A tyrosine on a helix of the PAZ domain of rice Protein argonaute 3 (Oryza sativa subsp. japonica) offers a binder both an aromatic ring to lean against and a hydroxyl to hydrogen bond with. The same site includes a glutamate on that helix and loops rich in lysine and arginine. This domain is our target, and the binder is an antibody Fv.

Target sequence: SVLDLVKTMKFMEYPLLEDQLKKLNNALKGLCVTVSHRKTEEKYTVKGLTDKPADQITFKDSKSGQTTKLIEYYKETYKKEIEHPMLPCLDLSKSKSKQNYVPIEFCNIPE

Starting Fv: VH: QVQLVQSGAEVKKPGSSVKVSCKASGYTFTSYGYSWVRQAPGQGLEYLGYIAVGKGKTNYNDKFKGRVTITADKSTSTAYMELSSLRSEDTAVYYCARDSSPTGTHPMEVWGQGTMVTVSS VL: DVVMTQSPLSLPVTLGQPASISCRSSQSLLNQFGDYDLYWFQQRPGQSPRRLIYKNFLRDSGVPDRFSGSGSGTDFTLKISRVEAEDVGVYYCMQDVQAPFTFGQGTKLEIK

Folding the sequences together gives this model.
Amino acid sequence: SVLDLVKTMKFMEYPLLEDQLKKLNNALKGLCVTVSHRKTEEKYTVKGLTDKPADQITFKDSKSGQTTKLIEYYKETYKKEIEHPMLPCLDLSKSKSKQNYVPIEFCNIPE
Amino acid sequence: QVQLVQSGAEVKKPGSSVKVSCKASGYTFTSYGYSWVRQAPGQGLEYLGYIAVGKGKTNYNDKFKGRVTITADKSTSTAYMELSSLRSEDTAVYYCARDSSPTGTHPMEVWGQGTMVTVSS
Amino acid sequence: DVVMTQSPLSLPVTLGQPASISCRSSQSLLNQFGDYDLYWFQQRPGQSPRRLIYKNFLRDSGVPDRFSGSGSGTDFTLKISRVEAEDVGVYYCMQDVQAPFTFGQGTKLEIK
């Protein structure tokens, strides 16, 4: 998994420093990944890491106007608590208009 | 047990208004959003609008702009939909439906029993 | 508005056989989390609608596993692996990628 790669690079302790984030981003950018929380075999190209950790990523819900945290969406939609909320997400977006941020723990490198 | 109980059937004249109630029980009313959907006899489902009770925010289907008002009374745990300037084509069963979750990202999990509104001369 | 188009509109099926219902949207239903904002509802005769599937493939609690959703982009399918007598009713797809939320026309499933 992508999380195993991150652990191998020893980036799992405390909030990551800016230099560590840059190294991690360079290591992951361009990788081909799949996701484990969706019923799909679709492969995504990693565009990079998000600027913020998973627990700080929000978006505005279009129908309510309410700001919703990514971690709350995962808990409510997939019934999954994020185990590593202080790590950034992978940016798996295919276009700038449709963001697709996925916590690293749900991303896998296909064999 | 989560439940939505709607007000009884109504017969209305053209040009009048109707206000349908949707009383929630079994959970914290203000934590959720509520959609209103109608179904004319023999026809499909049509969205009227939505209210996020905690924030007081609404959205409406522009098809009904100016005629639909959706409100909530927190003290009675009741959502309301009012349709004004009634026409015969507004004859339908009107449903309320609650979201799955407090964030409002999964609409229409729990449905009321429906309220028949008949508009005739 | 996003137009939702279902086919077929009428679907007679033999008990125990599979059934498929197609739903096509006039634009992508992909949301900013990478999920599809597509839902399936069942309405049995004389009853309120019941949500079966949310976000294209997630079954609601109490929905039998013979119901499954699939598809992507603008083309989506509800499958019933083995139709039972209790499955008679009208099935609707719906999108909430943008307001107003819109439904397909419905597919009436009947036992032949």

Every structure here is modeled, and every statement about binding is a prediction drawn from a computed interface score, not a measurement. Binder residues are marked HC (heavy chain) or LC (light chain), and unmarked residues belong to the target. Numbering is sequential along each chain and follows no antibody scheme.

The tyrosine is Tyr73, which in the starting model meets HC Thr105, LC Phe33, LC Asp35 and LC Lys55. CDR-H3 reaches the neighboring Glu76 and Thr77, while CDR-H2 and CDR-L3 approach the stretch from Lys63 to Gln66. Each step mutates the parent sequence, meaning the best design so far, and is judged against it.

Step 1 combines HC Thr105Pro in CDR-H3 with LC Gln32Phe and LC Phe33Glu in CDR-L1. Predicted binding is greatly reduced. In the parent, HC Thr105 rests against Tyr73, LC Gln32 against Phe59, and LC Phe33 against both. The variant cannot be placed reliably on the target. A carboxylate suits this aromatic patch poorly and proline can distort a loop, but no single mutation can be blamed.

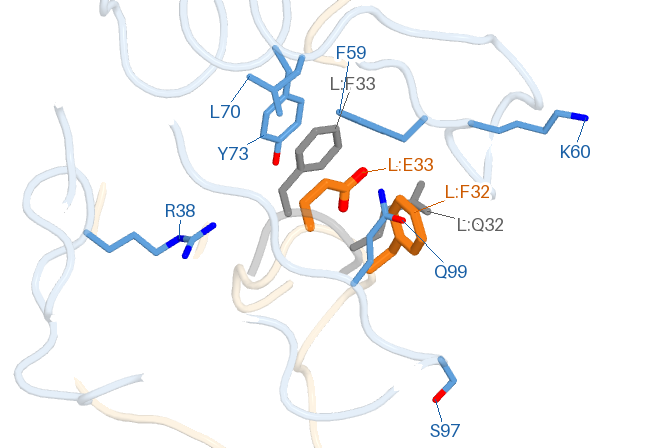
LC Phe33Glu and LC Gln32Phe near Arg38, Phe59 and Tyr73, with old side chains gray, new ones orange and target residues blue. Here and below, any dashes link polar atoms that lie close in one sampled model; the discussion ignores those that don't recur across predictions.

Step 2 makes LC Phe101Tyr in CDR-L3. Predicted binding is essentially unchanged, and the parent sequence stays. The phenylalanine lies against Lys63, whereas the tyrosine only grazes it. Heavy-chain contacts around Gly65, Gln66 and Glu76 are reshuffled with no evident net benefit.

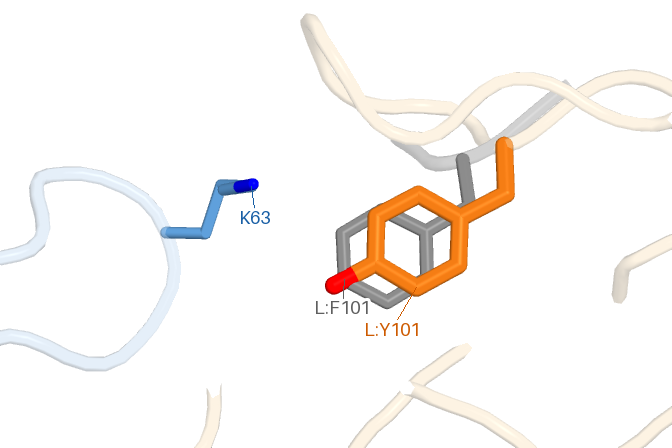
LC Phe101Tyr beside target Lys63.

Step 3, HC His106Ser in CDR-H3, scores about level with the parent and is not kept. Histidine touches Glu76 and Thr77 and hydrogen bonds to the latter, while serine makes no lasting contact. The histidine's interactions therefore seem worth little overall, perhaps because water can satisfy the same polar groups.

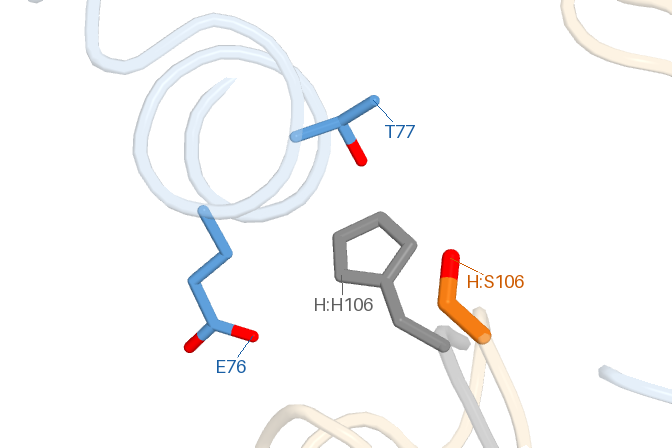
HC His106Ser with target Glu76 and Thr77.

Step 4 brings together HC Lys57Phe in CDR-H2, HC Thr103Ser in CDR-H3 and LC Asp96Gly in CDR-L3. The variant is superior by the score and becomes the parent sequence. Where HC Lys57 reaches only Ser64, the phenyl ring spreads across Lys63, Ser64 and Gly65, a flat surface well suited to covering loop backbone. HC Ser103 keeps the hydrogen bond to Glu76 but gives up threonine's packing with Thr68 and Glu76. LC Gly96 trades a salt bridge to Lys63 for a hydrogen bond from its own backbone. This step alone cannot apportion the gain.

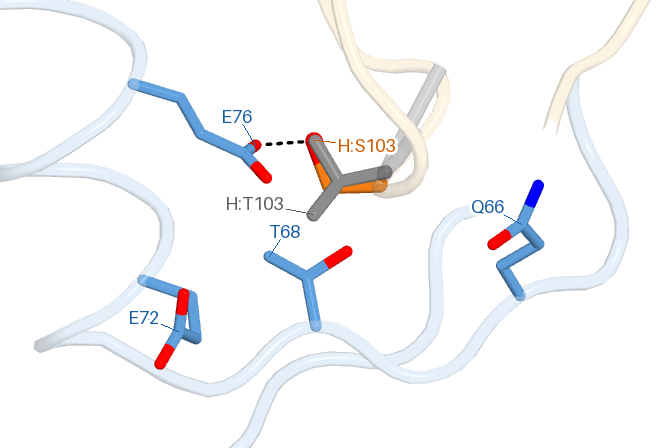
HC Thr103Ser among target Gln66, Thr68, Glu72 and Glu76.

Step 5 tries HC Phe57Leu, and predicted binding is reduced. Leucine merely brushes Ser64 and Gln66, in place of the ring's broad contact with the loop. Lys63 gains other neighbors but loses its polar links to HC Asn59, LC Asp37 and LC Gly96. Hydrophobicity alone appears insufficient here, and the phenylalanine stays.

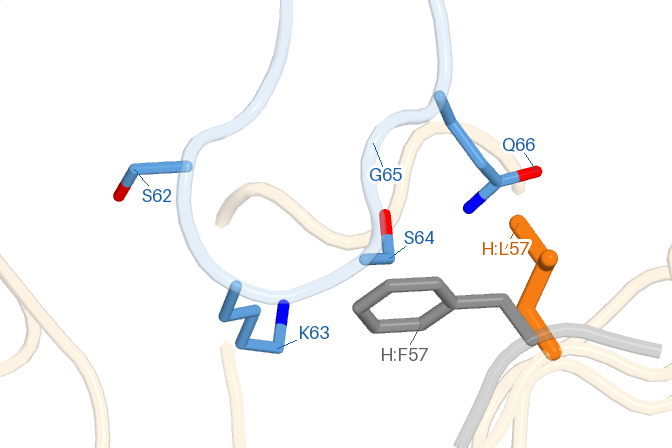
HC Phe57Leu along the target stretch from Ser62 to Gln66.

Step 6 applies LC Phe101Tyr to the current parent. It is probably inferior by the score and is set aside. Either ring lies against Lys63, but the variant loses the salt bridge from LC Asp37 to that lysine and brings HC Lys55 near the like-charged Lys60. These shifts may outweigh the contacts gained with Gly65 and Thr68.

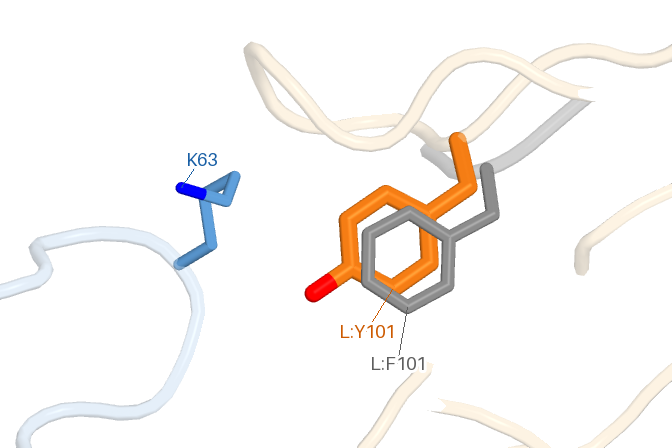
LC Phe101Tyr and target Lys63.

Step 7 introduces HC Ala52Arg in CDR-H2. Predicted binding is improved, and the mutation joins the parent sequence. Alanine scarcely reaches Ser64 and Gln66, whereas the long arginine settles against Gln66. In addition, HC Lys55 now hydrogen bonds to Gln66 and HC Thr105 meets Thr68. Since the arginine forms no salt bridge, reach is a likelier explanation than charge.

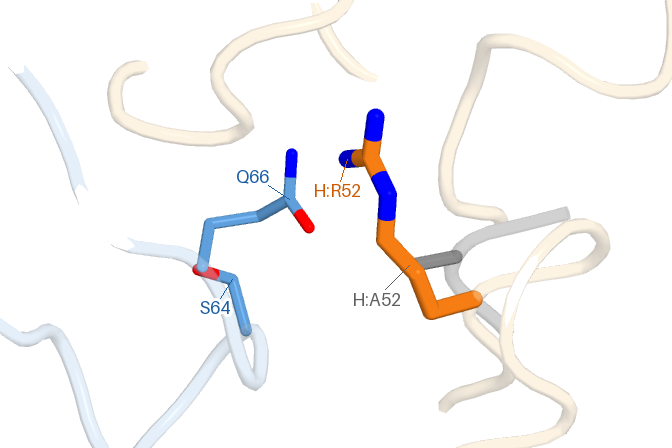
HC Ala52Arg near target Ser64 and Gln66.

Step 8 combines HC Phe57Asn and HC His106Thr with LC Tyr36Asp in CDR-L1. The result is inferior by the score. Asparagine hydrogen bonds to the Ser64 backbone but no longer covers the loop, and threonine only skims Thr77. LC position 36 has no stable target contact before or after. Losing the ring is a plausible cause, in line with step 5, though it is not isolated here.

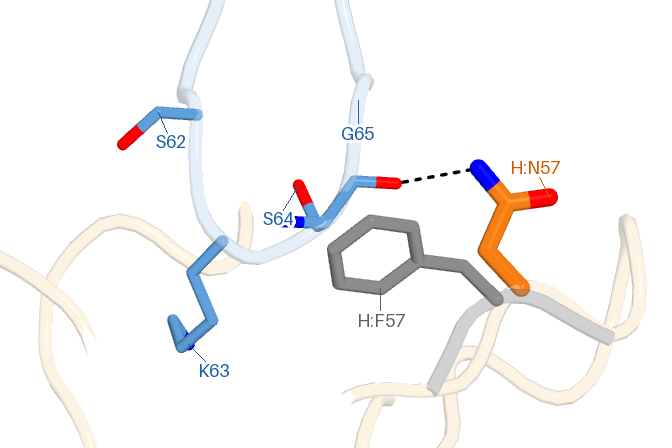
HC Phe57Asn beside target Ser62, Lys63, Ser64 and Gly65.

Step 9, LC Gly96Asp, restores the starting residue, and predicted binding is reduced. Aspartate keeps the backbone hydrogen bond to Lys63 and adds a salt bridge, so the local contacts do not explain the result. Elsewhere, light-chain contacts are gained while heavy-chain contacts with Gln66, Thr68 and Glu76 are lost. A salt bridge may fail to repay the cost of shedding water or displacing neighbors. Glycine is retained.

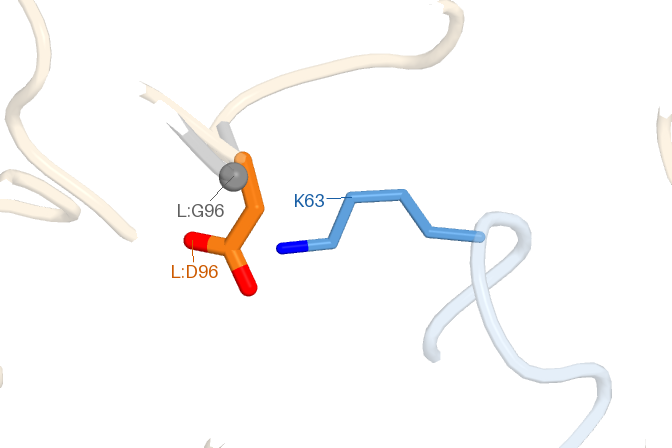
LC Gly96Asp next to target Lys63.

Step 10 makes HC Arg52His, LC Asp35Glu in CDR-L1 and LC Lys55Phe in CDR-L2. This variant is far inferior by the score, and its modeled placement is too uncertain to read. In the parent, LC Asp35 forms a salt bridge with Arg38 and hydrogen bonds to Tyr73 and Tyr78, LC Lys55 lies along Tyr73, and HC Arg52 meets Gln66. A longer acid and a bulky ring could crowd Tyr73, but the individual effects are unknown.

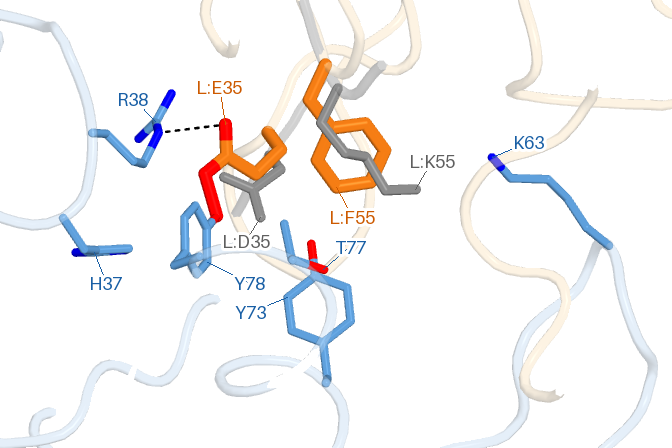
LC Asp35Glu and LC Lys55Phe with target Arg38, Tyr73, Thr77 and Tyr78.

Step 11 joins HC Ser103Arg and HC Gly104His in CDR-H3 to LC Phe33His. Predicted binding is sharply reduced. Locally the changes look attractive: the arginine forms salt bridges with Glu72 and Glu76, and HC His104 engages Thr68 and the helix where glycine hardly touches the target. LC His33 keeps the contacts with Arg38, Phe59 and Tyr73 but not Thr68. However, the Fv shifts, and CDR-H2 loses contacts with Ser64 and Gln66. The added bulk may win local interactions at the expense of the overall fit.

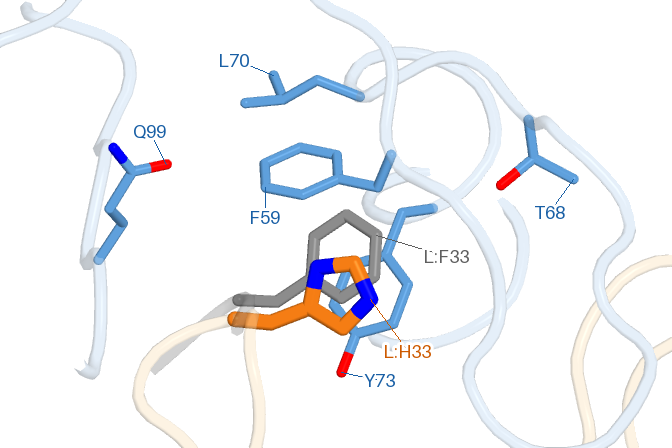
LC Phe33His among target Phe59, Thr68, Leu70 and Tyr73.

Step 12 combines HC Ser31Asp in CDR-H1 with HC Arg52Gln and HC Ser103Thr. Predicted binding is about unchanged, so none is kept. HC position 31 makes no persistent contact in either form. Glutamine lies against Gln66 as arginine does, consistent with length mattering more than charge. Threonine keeps the Glu76 hydrogen bond and adds contacts with Gln66 and Thr68, while HC Lys55 and HC Thr105 lose a hydrogen bond and a packing contact to those same residues.

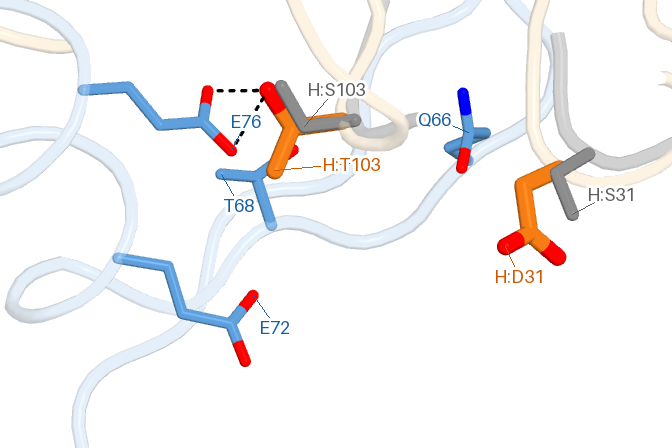
HC Ser103Thr and HC Ser31Asp, shown with target Gln66, Thr68 and Glu76.

Step 13, LC Val97Asp in CDR-L3, is comparable to the parent by the score and is not adopted. Valine is only marginally in contact with Lys63 and Lys98. Aspartate bonds to Lys63 through its backbone and forms a salt bridge with Lys98, but the bridge between LC Asp37 and Lys63 disappears. The exchange may simply cancel out.

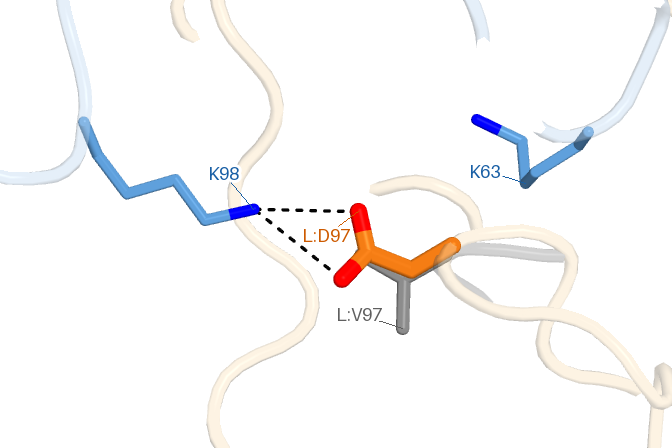
LC Val97Asp with target Lys63 and Lys98.

Step 14 places LC Gly34Trp in CDR-L1, leaving predicted binding roughly unchanged. Glycine has only glancing contact with Arg38, Gln99 and Asn100, while the indole presses against these as well as Tyr44 and Lys98. Contacts with Lys60, Gln66 and Thr68 are lost elsewhere, possibly offsetting the added surface. The parent sequence stands.

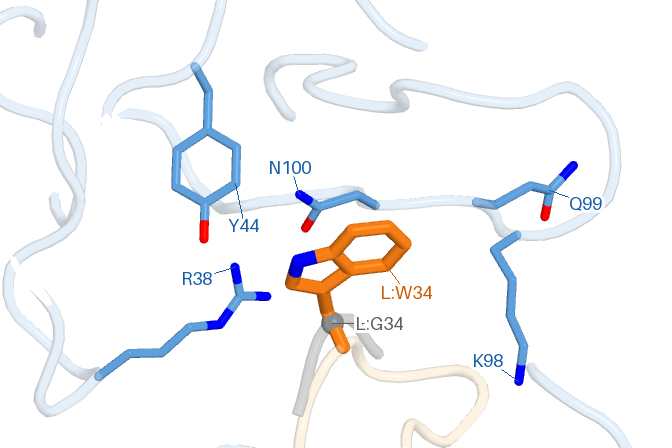
LC Gly34Trp among target Arg38, Tyr44, Lys98, Gln99 and Asn100.

Step 15 makes HC His106Ile, which is slightly superior by the score and is carried forward. Isoleucine stays against Thr77 but drops histidine's hydrogen bond to it and the contact with Glu76. As step 3 suggests, those interactions are dispensable. A nonpolar side chain may fit the methyl group of Thr77 a little better.

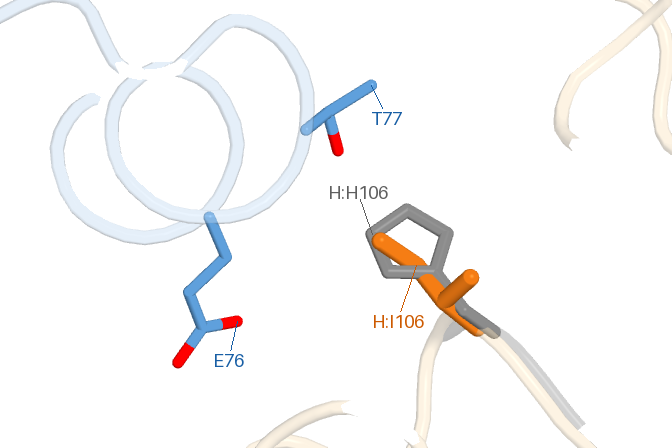
HC His106Ile beside target Glu76 and Thr77.

Step 16 combines HC Phe57Gln, LC Asp35Glu and LC Gly96Trp. Predicted binding is greatly reduced. Glutamine retains only a faint touch on Ser64. Glutamate still hydrogen bonds to Tyr73 and Tyr78 but lacks the salt bridge to Arg38. Tryptophan leans on Lys63, while HC Asn59 loses its bond to that residue's backbone. Each mutation alters a position involved in an earlier decline, and any of them may contribute.

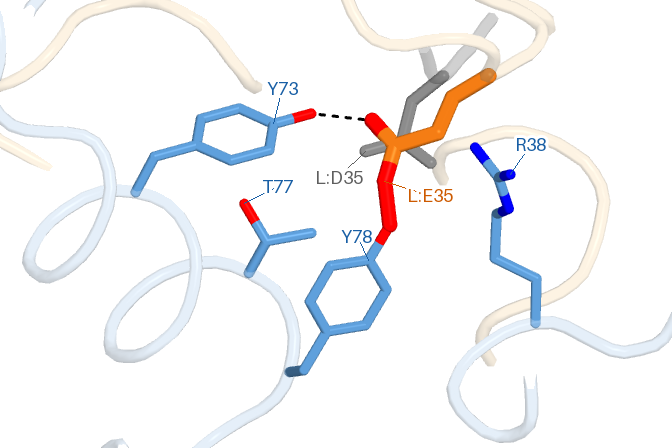
LC Asp35Glu with target Arg38, Tyr73, Thr77 and Tyr78.

Step 17 introduces LC Lys55Trp and LC Phe57Asn in CDR-L2, together with LC Gly96Glu. The variant is far inferior by the score. In the parent, LC Lys55 flanks Tyr73, LC Phe57 rests on Arg38 and Lys39, and LC Gly96 now only grazes Lys63. No dependable model of the new complex emerges, so crowding at Tyr73 and loss of the ring beside Arg38 remain conjectures.

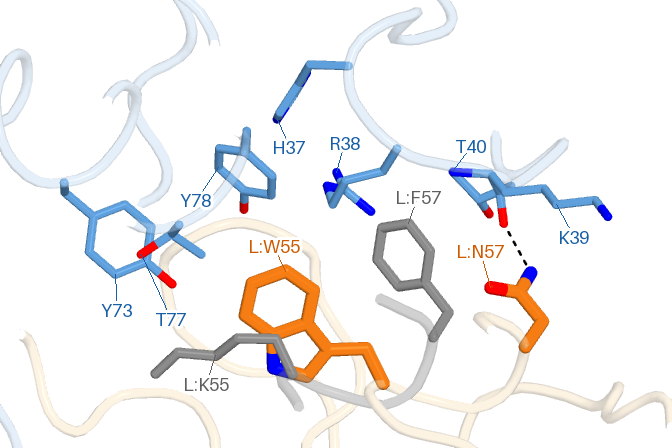
LC Phe57Asn and LC Lys55Trp near target Arg38, Lys39 and Tyr73.

Step 18 makes LC Arg59Gln in CDR-L2. Predicted binding is effectively unchanged, and arginine stays. Neither side chain holds a contact with the target in this background, and the loss of packing between LC Leu30 and Lys98 appears to cost little.

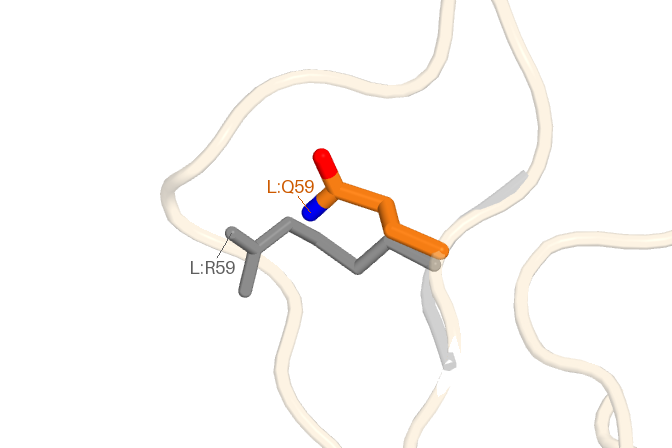
LC Arg59Gln, with no target residue close enough to draw.

Step 19 returns to LC Phe101Tyr, which scores about the same as the parent and is not kept. Both rings sit against Lys63, and the hydroxyl finds no partner on the target. Tyrosine thus offers no predicted advantage in any background tried.

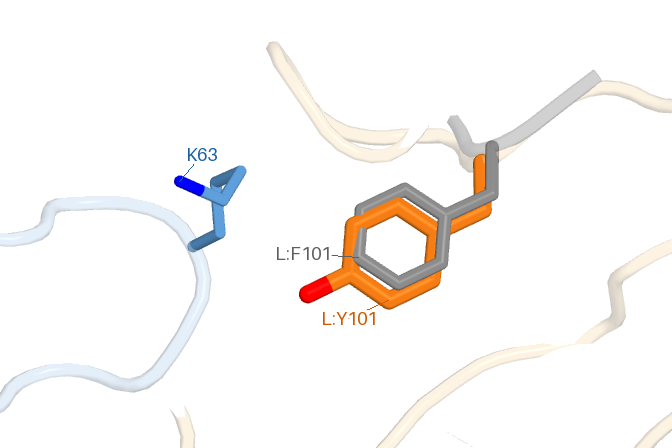
LC Phe101Tyr alongside target Lys63.

The best design overall is the parent sequence established in step 15, carrying HC Ala52Arg, HC Lys57Phe, HC Thr103Ser, HC His106Ile and LC Asp96Gly. It is far superior to the start by the score, and its interface is predicted with moderate confidence.

Final Fv: VH: QVQLVQSGAEVKKPGSSVKVSCKASGYTFTSYGYSWVRQAPGQGLEYLGYIRVGKGFTNYNDKFKGRVTITADKSTSTAYMELSSLRSEDTAVYYCARDSSPSGTIPMEVWGQGTMVTVSS VL: DVVMTQSPLSLPVTLGQPASISCRSSQSLLNQFGDYDLYWFQQRPGQSPRRLIYKNFLRDSGVPDRFSGSGSGTDFTLKISRVEAEDVGVYYCMQGVQAPFTFGQGTKLEIK

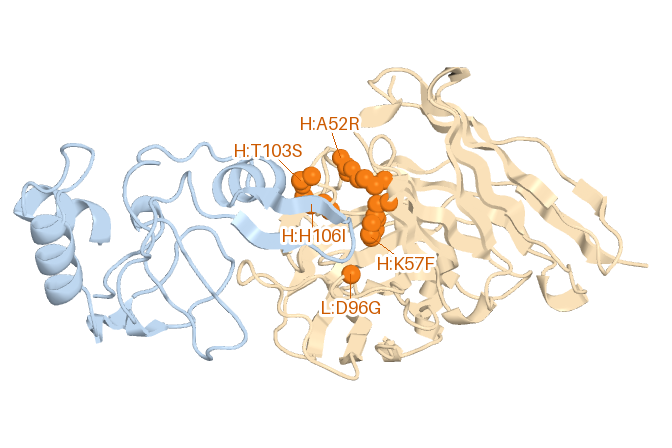
The whole final complex, with the target pale blue, the binder pale orange and side chains that differ from the start as orange spheres.

Around Tyr73, the predictions favor keeping the original light-chain residues: aromatic LC Phe33 against Phe59 and Tyr73, the short acid LC Asp35 linking Arg38, Tyr73 and Tyr78, flexible LC Lys55 alongside, and LC Phe57 over Arg38 and Lys39. Every variant that alters one of these scores far lower, although always in company with other mutations.

Along the Lys63 loop, the predictions favor a flat aromatic ring at HC 57, a side chain long enough to reach Gln66 at HC 52, and glycine at LC 96, with LC Asp37 supplying the salt bridge to Lys63. Single mutations support the residues chosen at HC 57, HC 52 and LC 96. Against the helix, a small hydroxyl residue at HC 103 suits Glu76, and isoleucine at HC 106 has a slight predicted edge at Thr77.

The predictions argue against replacing the HC 57 ring with an aliphatic or polar side chain and, less directly, against bulk at HC 103 and HC 104 or at LC 55 and LC 96. They also give no reason to add salt bridges or surface for their own sake when existing contacts are lost in exchange.